The chemical problem at this site on 2-amino-4-deoxychorismate dehydrogenase is that one binder has to satisfy several kinds of surface. Helices supply hydrophobic Ile54, Phe105, Ala109 and Ile143 alongside polar Ser108, the loops from Lys48 to Gly51 and at Gly111 and Gly112 offer backbone, and Arg55 and Lys57 add positive charge.

Target sequence: MKVVAFNGSPRKNGNTFASLKIVLSKLEQEGIETELIQLGGKRLSGCKACGGCIRNKDKRCTITDDDMNTFIAKMIEADGIIIGSPVYFGNVTPEVKALIDRSGFVSSANGGLFKRKVGAAVVAARRAGANFTYAAINFFFGINQMIVPNSSYWNMTLSRDIGDLEKDEEGKRTFATLGENMAWLLKKMA

Starting nanobody: QVQLVESGGGLVQAGASLRLSCAASGSINDGAMLLMGWYRQAPGKQRELVAAINVDNGVTNYADSVKGRFTISRDRAKNMVYLQMNSLKPEDTAVYYCNFIQFEFRRLDESWGQGTQVTVSS

Predicted complex (target, then binder):
């Protein structure tokens, strides 16, 4: 079993990264292979609505001058997908939105490639906007017929500066419990 | 059911131009993403994409072998697509098929025309 996680923050070692590492650590303790991909800061085009993936039906986007097709292939191969994002103006980062849109069209064009995969959102917010960002990621999971395990609270931390997650004991417990629940679900589905 | 009617094929000399037309009619879902295109198939070869267009927003794709020579366009109000073929070569000889896709979240409905022959003599 394999879980791929995407760090949507351009801060490679910030609170989003730290939050994802807690979840992935719990998965690894349960013998689940994990991969963490730095998504934020990469140059990724948005979807152009060209229809190429619908026409080709080859599980790929026709835009090939960035890494998106590598990420889509990893999502298809994985049993679980974690999307982590900070809050940028009440929503996900542009790189997360590009991943959502381009992988979503490729999946839909090929009969639903993410059906019954396990999905989880992870959000790091400075102050406001965590709920909407969390919901936006879960809408992607919902439309793809994915199974979303919950935790002891919503999968978020209120952490302003790099390192602030270390002071958020409830947030750390939430991410640890999410990892435990994901592992339990993945094993039950196997 | 969507029906497609191609027209404009024929026999021409190398270097000449032709304009193909395709009219779509029937059960067209205006709420779906509407994609039209031209494929071609020469004897003994696989059908290949020539040019495609998203009918709503005009975004196009071309095969490398026709870039700069062929232009796809559409009339969204009439659900028509056109292929202007300039500087024709004998290698362009094929049956040209119109393709229509309407796609609305995982529902893909694809239709093909009967084809129109294009023959380019040297």
């Amino acid at each position: 079993m394999k879980v791929v996680a995407f760090n949507g923050s351009p801060r490679k070692n910030g609170n989003t990264f730290a939050s994802l590492k807690i979840v992935l650590s719990k998965l690894e303790q349960e013998g689940i292979e994990t991969e963490l991909i730095q998504l934020g800061g990469k140059r990724l085009s948005g979807c152009k609505a060209c229809g190429g993936c619908i026409r080709n039906k080859d599980k790929r986007c026709t835009i090939t001058d960035d890494d998106m097709n590598t990420f889509i292939a990893k999502m298809i191969e994985a049993d679980g997908i974690i999307i982590g994002s900070p809050v940028y103006f009440g929503n996900v980062t542009p790189e997360v939105k590009a991943l959502i849109d381009r992988s979503g069209f490729v999946s839909s064009a090929n009969g639903g490639l993410f059906k019954r995969k396990v999905g989880a959102a992870v959000v790091a917010a400075r102050r406001a906007g965590a709920n909407f960002t969390y919901a936006a990621i879960n809408f992607f999971f919902g439309i793809n017929q994915m199974i979303v395990p919950n935790s002891s609270y919503w999968n978020m931390t209120l952490s302003r500066d790099i390192g602030d997650l270390e002071k958020d004991e409830e947030g750390k417990r939430t991410f640890a419990t999410l990892g435990e629940n994901m592992a339990w679900l993945l094993k039950k589905m196997a | 059911q969507v029906q497609l009617v191609e027209s404009g094929g024929g026999l021409v000399q190398a270097g000449a131009s032709l304009r193909l037309s395709c009219a779509a009619s029937g059960s067209i879902n205006d709420g779906a993403m509407l994609l039209m295109g031209w494929y071609r198939q020469a004897p003994g070869k696989q059908r290949e994409l020539v040019a495609a267009i998203n009918v709503d927003n005009g975004v196009t794709n071309y095969a490398d072998s026709v870039k700069g020579r062929f232009t796809i366009s559409r009339d969204r109000a009439k659900n028509m697509v056109y292929l202007q073929m300039n500087s024709l070569k004998p290698e362009d000889t094929a049956v040209y098929y119109c393709n229509f896709i309407q796609f609305e979240f995982r529902r893909l409905d694809e239709s093909w025309g009967q084809g129109t022959q294009v023959t380019v003599s040297s």

Numbering runs sequentially along each chain, without an antibody scheme. All structures and binding outcomes here are computed, and none has been measured.

At the start, the nanobody's CDR1 touches target Gly51, Ile54 and Phe105, CDR2 meets the Ala49 loop and Arg55, and CDR3 stretches from Lys57 to Ile143. Every change is made in the nanobody, and each trial is compared with the template, meaning the best design so far.

Trial 1, L35G/V59T/F105L/L108V, is predicted to be strongly deleterious. In the template, binder Leu35 rests on target Gly51 and Ile54, Val59 on Cys50, Phe105 on Ile143, and Leu108 on Ile54 and Lys57. Each replacement is smaller or more polar, so lost hydrophobic packing is a plausible cause. The variant has no reliable pose, however, and no single change can be blamed.

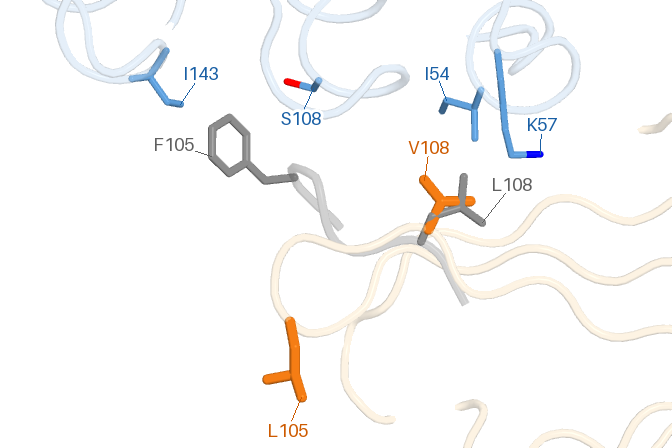
L108V and F105L laid onto the template's pose, with old side chains gray, new ones orange, and target Ile54, Lys57, Ser108 and Ile143 blue. The close-ups each come from a single predicted structure, whose polar contacts are dashed; some don't hold up in repeat predictions, and the text doesn't count them.

With F103L/F105W in trial 2, predicted affinity decreases sharply. The binder's Phe103 normally spans target Ile54, Phe105, Ser108 and Ala109, and leucine offers less surface for that job. Tryptophan meanwhile puts a larger ring where the binder meets target Ile143. Either could matter, but the model cannot place this variant with confidence.

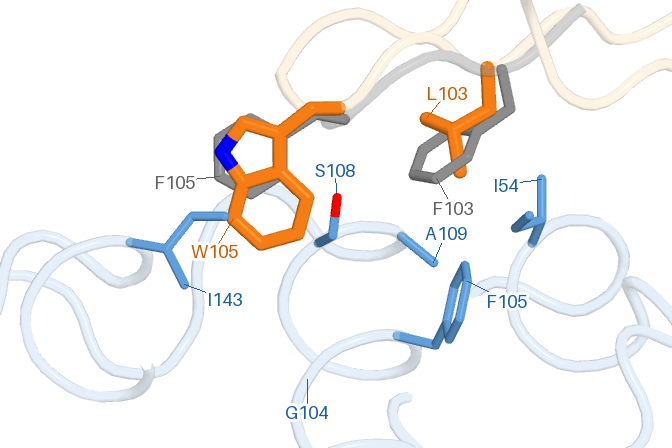
F103L and F105W beside target Ile54, Phe105, Ser108, Ala109 and Ile143.

Trial 3 combines L35V/A52V/V59K/F105D and ranks far worse, with no dependable pose. It shortens the side chain on target Gly51 and Ile54 and enlarges the one against Arg55. It also puts charges where nonpolar groups touched target Cys50 and Ile143, which may be costly because a charge must shed water to be buried.

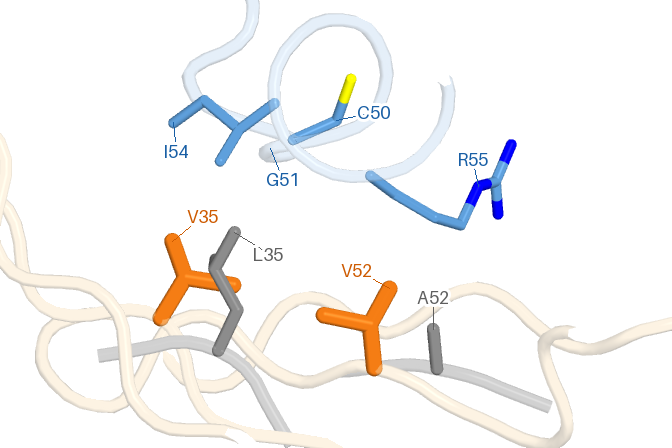
L35V and A52V near target Cys50, Gly51, Ile54 and Arg55.

For L35W/F103D, trial 4, the predicted effect is strongly negative. Both original residues lean on target Ile54. No trustworthy complex emerges, but tryptophan might crowd the target's Gly51 loop, and aspartate is a poor chemical match for the largely nonpolar patch under the binder's Phe103.

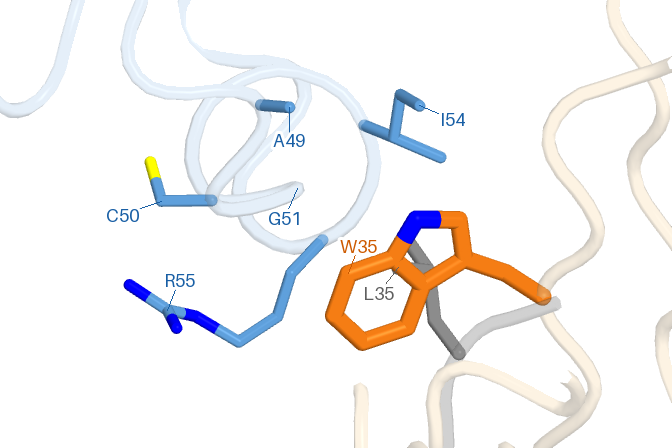
L35W with target Ala49, Cys50, Gly51, Ile54 and Arg55.

Trial 5, F105H/R106Y, is predicted to boost binding. The binder's His105 keeps the contact that phenylalanine made with target Ile143. Where its Arg106 only lay against target Ser108, Tyr106 also covers Gly111 and Gly112 and hydrogen bonds to the Ile143 backbone. Glycines leave backbone open to a flat ring, so tyrosine looks well suited, though the two changes are not tested separately. This pair enters the template.

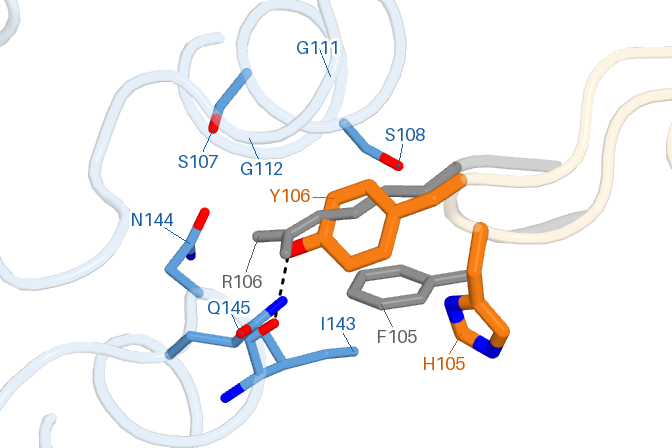
R106Y and F105H facing target Ser108, Gly111, Gly112 and Ile143.

In trial 6, V59D/H105I/Y106S/E110I is predicted to diminish binding greatly. The binder loses the rings that lay on target Ile143 and the glycine pair, along with the Glu110 carboxylate that formed a salt bridge with target Lys57. It also gains a charge beside target Cys50. The pose becomes uncertain, leaving these possible costs unresolved.

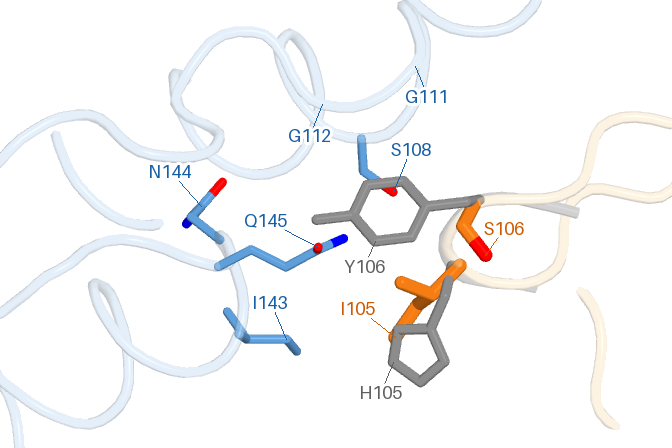
Y106S and H105I laid onto the template's pose near target Ser108, Gly111, Gly112 and Ile143.

I53L/F103I, trial 7, ranks much worse and yields no convincing pose. The binder's Ile53 only grazes target Arg55, whereas its Phe103 is central, which makes F103I the likelier culprit. Isoleucine is hydrophobic, but its branched shape may not cover the stretch from target Ile54 to Ala109 as a ring does.

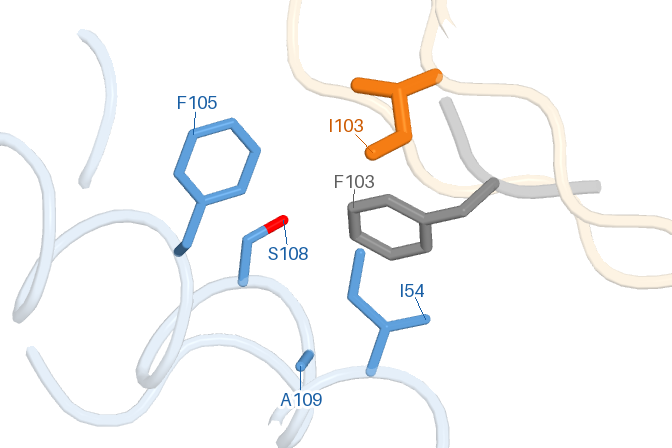
F103I against target Ile54, Phe105, Ser108 and Ala109.

Predicted affinity increases in trial 8, with A32S/L108V. Binder position 32 has no stable target contact before or after, and Val108 touches target Ile54 and Lys57 just as leucine did. Elsewhere, the backbone of the binder's Tyr106 gains a hydrogen bond to target Ser108, so CDR3 may be settling differently. Both changes are carried forward. L108V was also in trial 1, a reminder that a poor combination can contain an acceptable change.

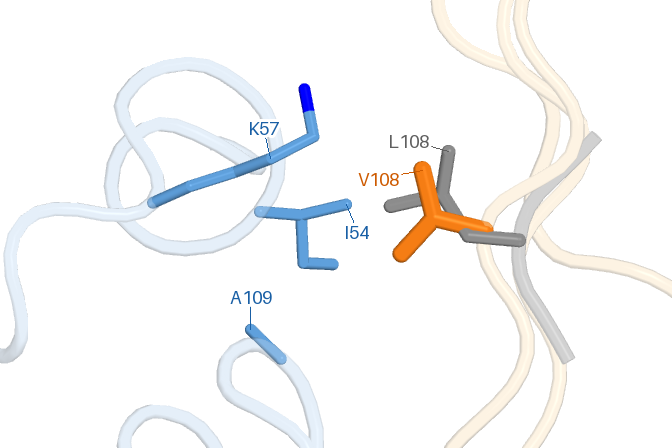
L108V next to target Ile54, Lys57 and Ala109.

Trial 9 introduces A52D/Y106W, and the predicted effect is heavily negative. The binder's Asp52 adds a salt bridge to the packing that alanine had with target Arg55, and its Asn99 now hydrogen bonds to that arginine too. Trp106 keeps target Ser108 and Gly112 and reaches Asn144, but loses tyrosine's packing on Gly111 and Gln145 and its hydrogen bonds to Ser108 and Ile143. Those losses may outweigh the new bonds, or the salt bridge may not repay the cost of burying aspartate.

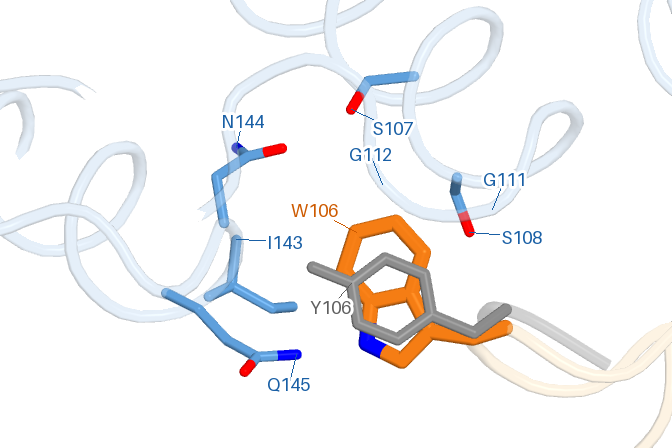
Y106W among target Ser108, Gly111, Gly112, Ile143, Asn144 and Gln145.

M33W/I53L/H105D/Y106H in trial 10 is predicted to be highly deleterious. In the current template, binder Met33 touches target Phe105, Ile53 skims Arg55, and His105 both packs on Ile143 and hydrogen bonds to its backbone and to Ser108. Aspartate cannot copy histidine's ring or its donor group, and histidine at 106 has less reach than tyrosine. Without a credible pose, these remain suggestions.

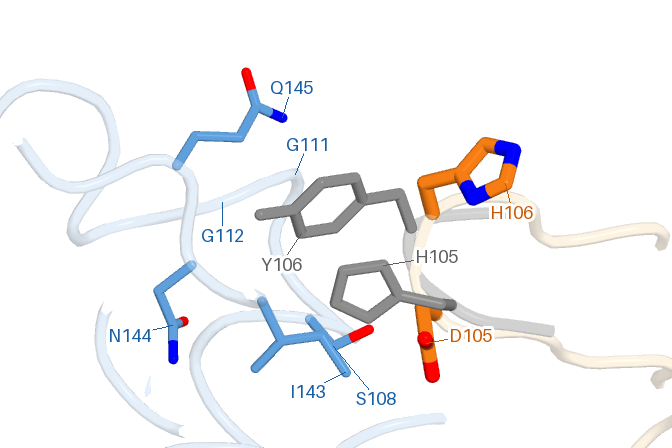
Y106H and H105D laid onto the template's pose by target Ser108, Gly111, Gly112 and Ile143.

Trial 11, F103L/Y106G, brings a large decrease in predicted affinity, and the binder cannot be placed reliably. Both aromatic rings bordering target Ser108 are gone. Glycine leaves no side chain to cover target Gly111 and Gly112, and it may also make CDR3 more flexible.

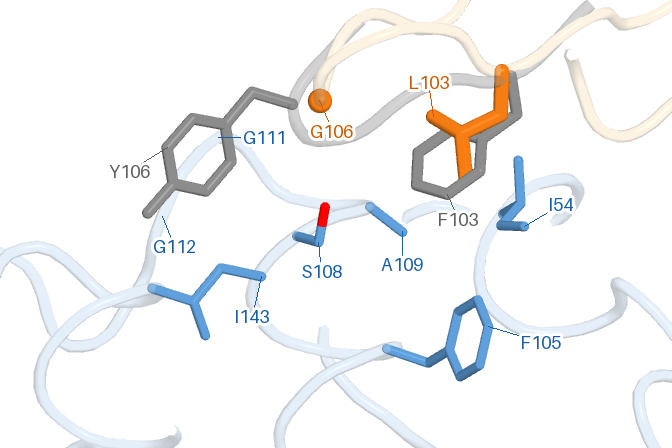
Y106G and F103L laid onto the template's pose with target Ile54, Phe105, Ser108, Gly111 and Gly112.

G37A/N57E/N61V/R107N, trial 12, is predicted to be beneficial. The binder's Glu57 packs on target Ala49 in place of asparagine's hydrogen bond to that backbone, and Val59 now reaches Ala49 too. Binder Ala37 newly brushes target Arg55, Val61 brushes Cys50 and Arg55, and position 107 still makes no lasting contact. Removing an arginine and adding a glutamate could suit this positively charged site, but the contacts do not clearly explain the gain. All four changes join the template.

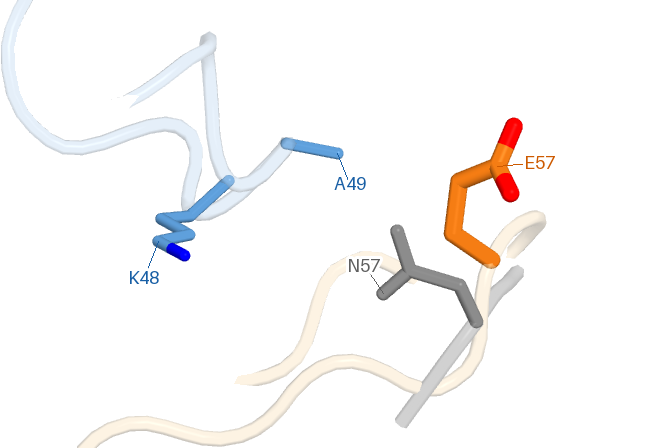
N57E beside target Lys48 and Ala49.

Trial 13, F103P/V108D, ranks far worse and gives no well-defined pose. The binder's Phe103 and Val108 both contact target Ile54 and Ala109. Proline removes the aromatic ring and constrains the backbone, while aspartate brings charge to a mostly nonpolar contact. Having target Lys57 nearby does not rescue the combination.

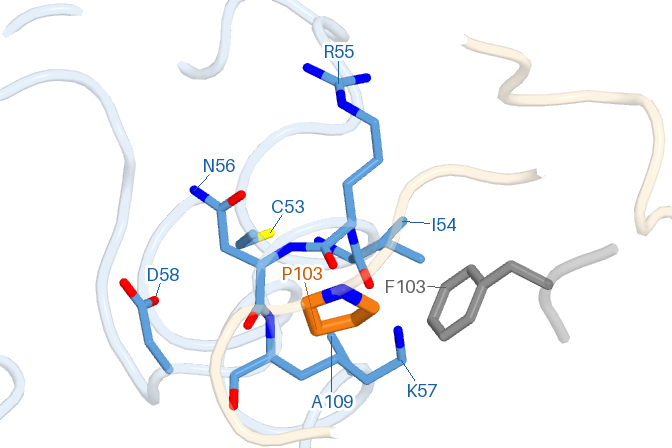
F103P laid onto the template's pose near target Ile54, Arg55, Lys57 and Ala109.

The predicted effect of F103L/Y106L in trial 14 is negative, and here there is a pose to inspect. Binder Leu103 holds on to target Ile54 but loses Phe105, Ser108 and Ala109. Leu106 touches only target Ser108, without tyrosine's hydrogen bonds, and the binder's Val108 slips off Ile54. Hydrophobicity alone seems insufficient at these positions, since the leucines cover much less of the target than the rings did.

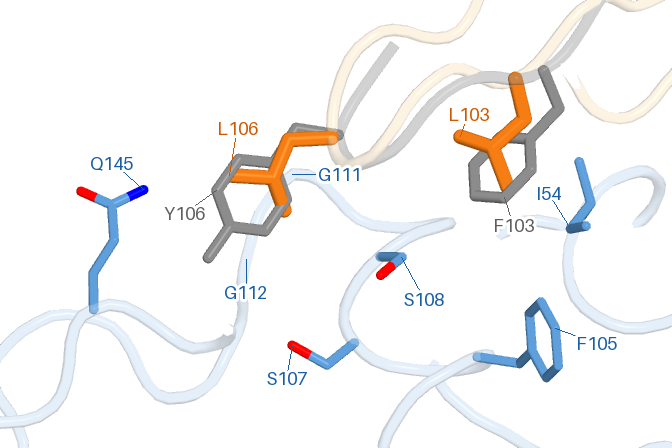
Y106L and F103L with target Ile54, Phe105, Ser108, Gly111, Gly112 and Gln145.

Trial 15, A52S/Y106R, is predicted to diminish binding. The binder's Ser52 only skims target Cys50 and Arg55, where alanine packed on Arg55, although framework Tyr39 and Leu49 regain contact with that arginine. Binder Arg106 reproduces tyrosine's packing on target Ser108, Gly111 and Gly112 and its bond to the Ile143 backbone, but not the Gln145 contact or the backbone hydrogen bonds with Ser108. The neighboring His105 loses its hydrogen bonds as well, suggesting that tyrosine helps position the loop.

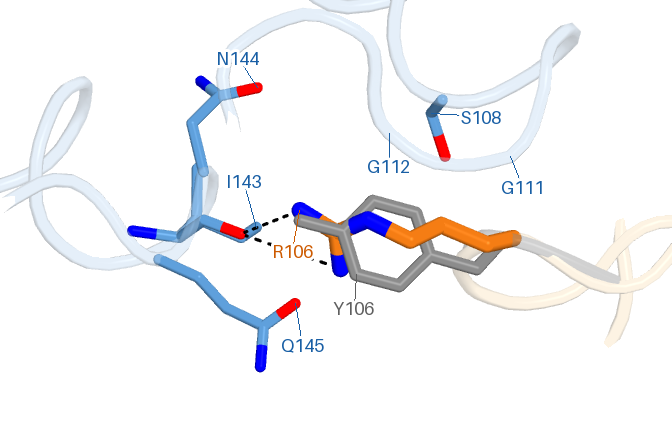
Y106R facing target Ser108, Gly111, Gly112, Ile143 and Gln145.

With L35G/F103M in trial 16, the design ranks much worse and its placement is doubtful. Glycine removes the side chain on target Gly51 and Ile54, and flexible methionine replaces the rigid ring between Ile54 and Ala109. Thinning the cover of target Ile54 at both positions is a reasonable explanation.

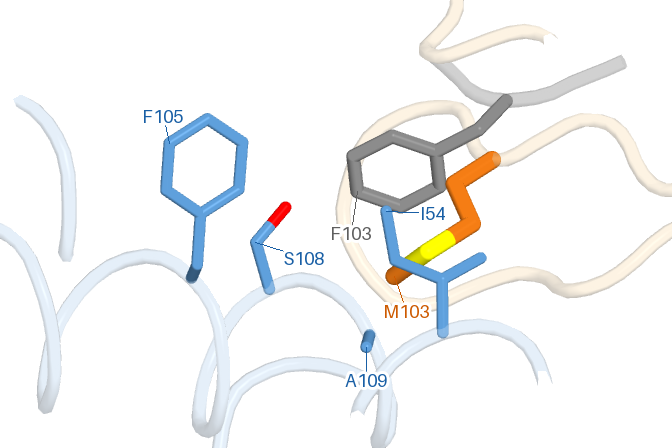
F103M laid onto the template's pose against target Ile54, Phe105, Ser108 and Ala109.

Trial 17, V59W/Y106H, is predicted to be strongly deleterious. Tryptophan may be too bulky where the binder's Val59 meets target Ala49 and Cys50, and histidine may be too short to span the glycine pair and bond to the Ile143 backbone. No reliable pose is available to distinguish these ideas.

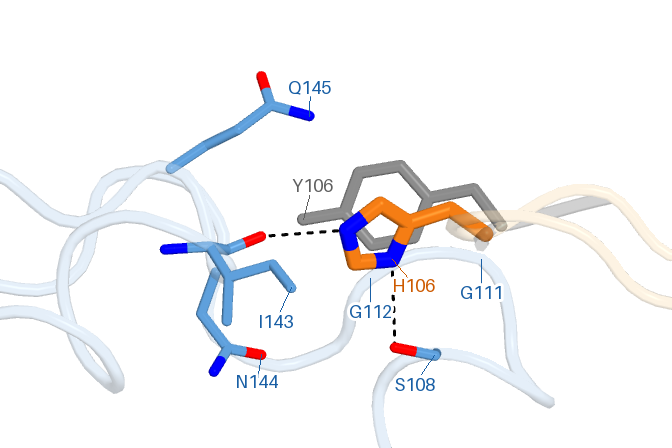
Y106H near target Ser108, Gly111, Gly112, Ile143 and Gln145.

The best design overall comes from trial 12 and carries A32S/G37A/N57E/N61V/F105H/R106Y/R107N/L108V. It ranks far better than the starting nanobody, and its interface is predicted with confidence.

Final sequence: QVQLVESGGGLVQAGASLRLSCAASGSINDGSMLLMAWYRQAPGKQRELVAAINVDEGVTVYADSVKGRFTISRDRAKNMVYLQMNSLKPEDTAVYYCNFIQFEHYNVDESWGQGTQVTVSS

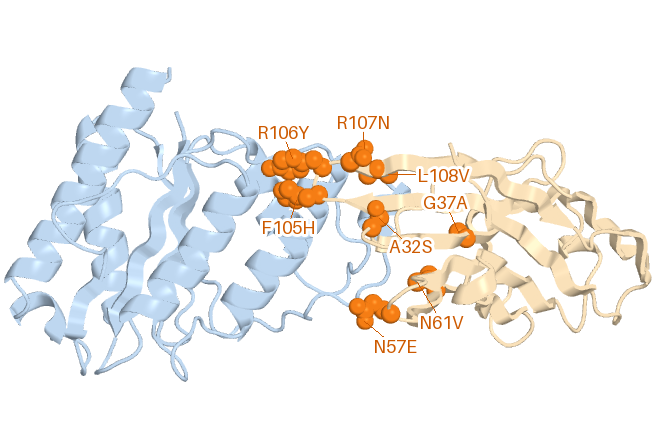
The whole final complex, with the target pale blue, the binder pale orange and side chains that differ from the start as orange spheres.

For this target, the predictions favor an interface built around CDR3. Binder position 103 is best served by phenylalanine, spanning target Ile54, Phe105, Ser108 and Ala109. Position 106 favors tyrosine, which covers target Gly111 and Gly112 and hydrogen bonds to Ser108 and the Ile143 backbone, with a polar histidine ring beside it at 105. Every trial that replaces Phe103 or Tyr106 ranks worse, though always with other changes present.

Around that core, the favored binder keeps moderate nonpolar side chains: Leu35 and Val108 on target Ile54, Met33 on Phe105, Val59 on Ala49 and Cys50, and Ala52 and Ile101 against Arg55. Its Asn54 bonds to the target's Ala49 backbone, and its Glu110 pairs with Lys57. The predictions argue against trading the rings at 103 and 106 for aliphatic or small residues, putting charges on the nonpolar contacts, or assuming that a bigger ring or an extra salt bridge will help.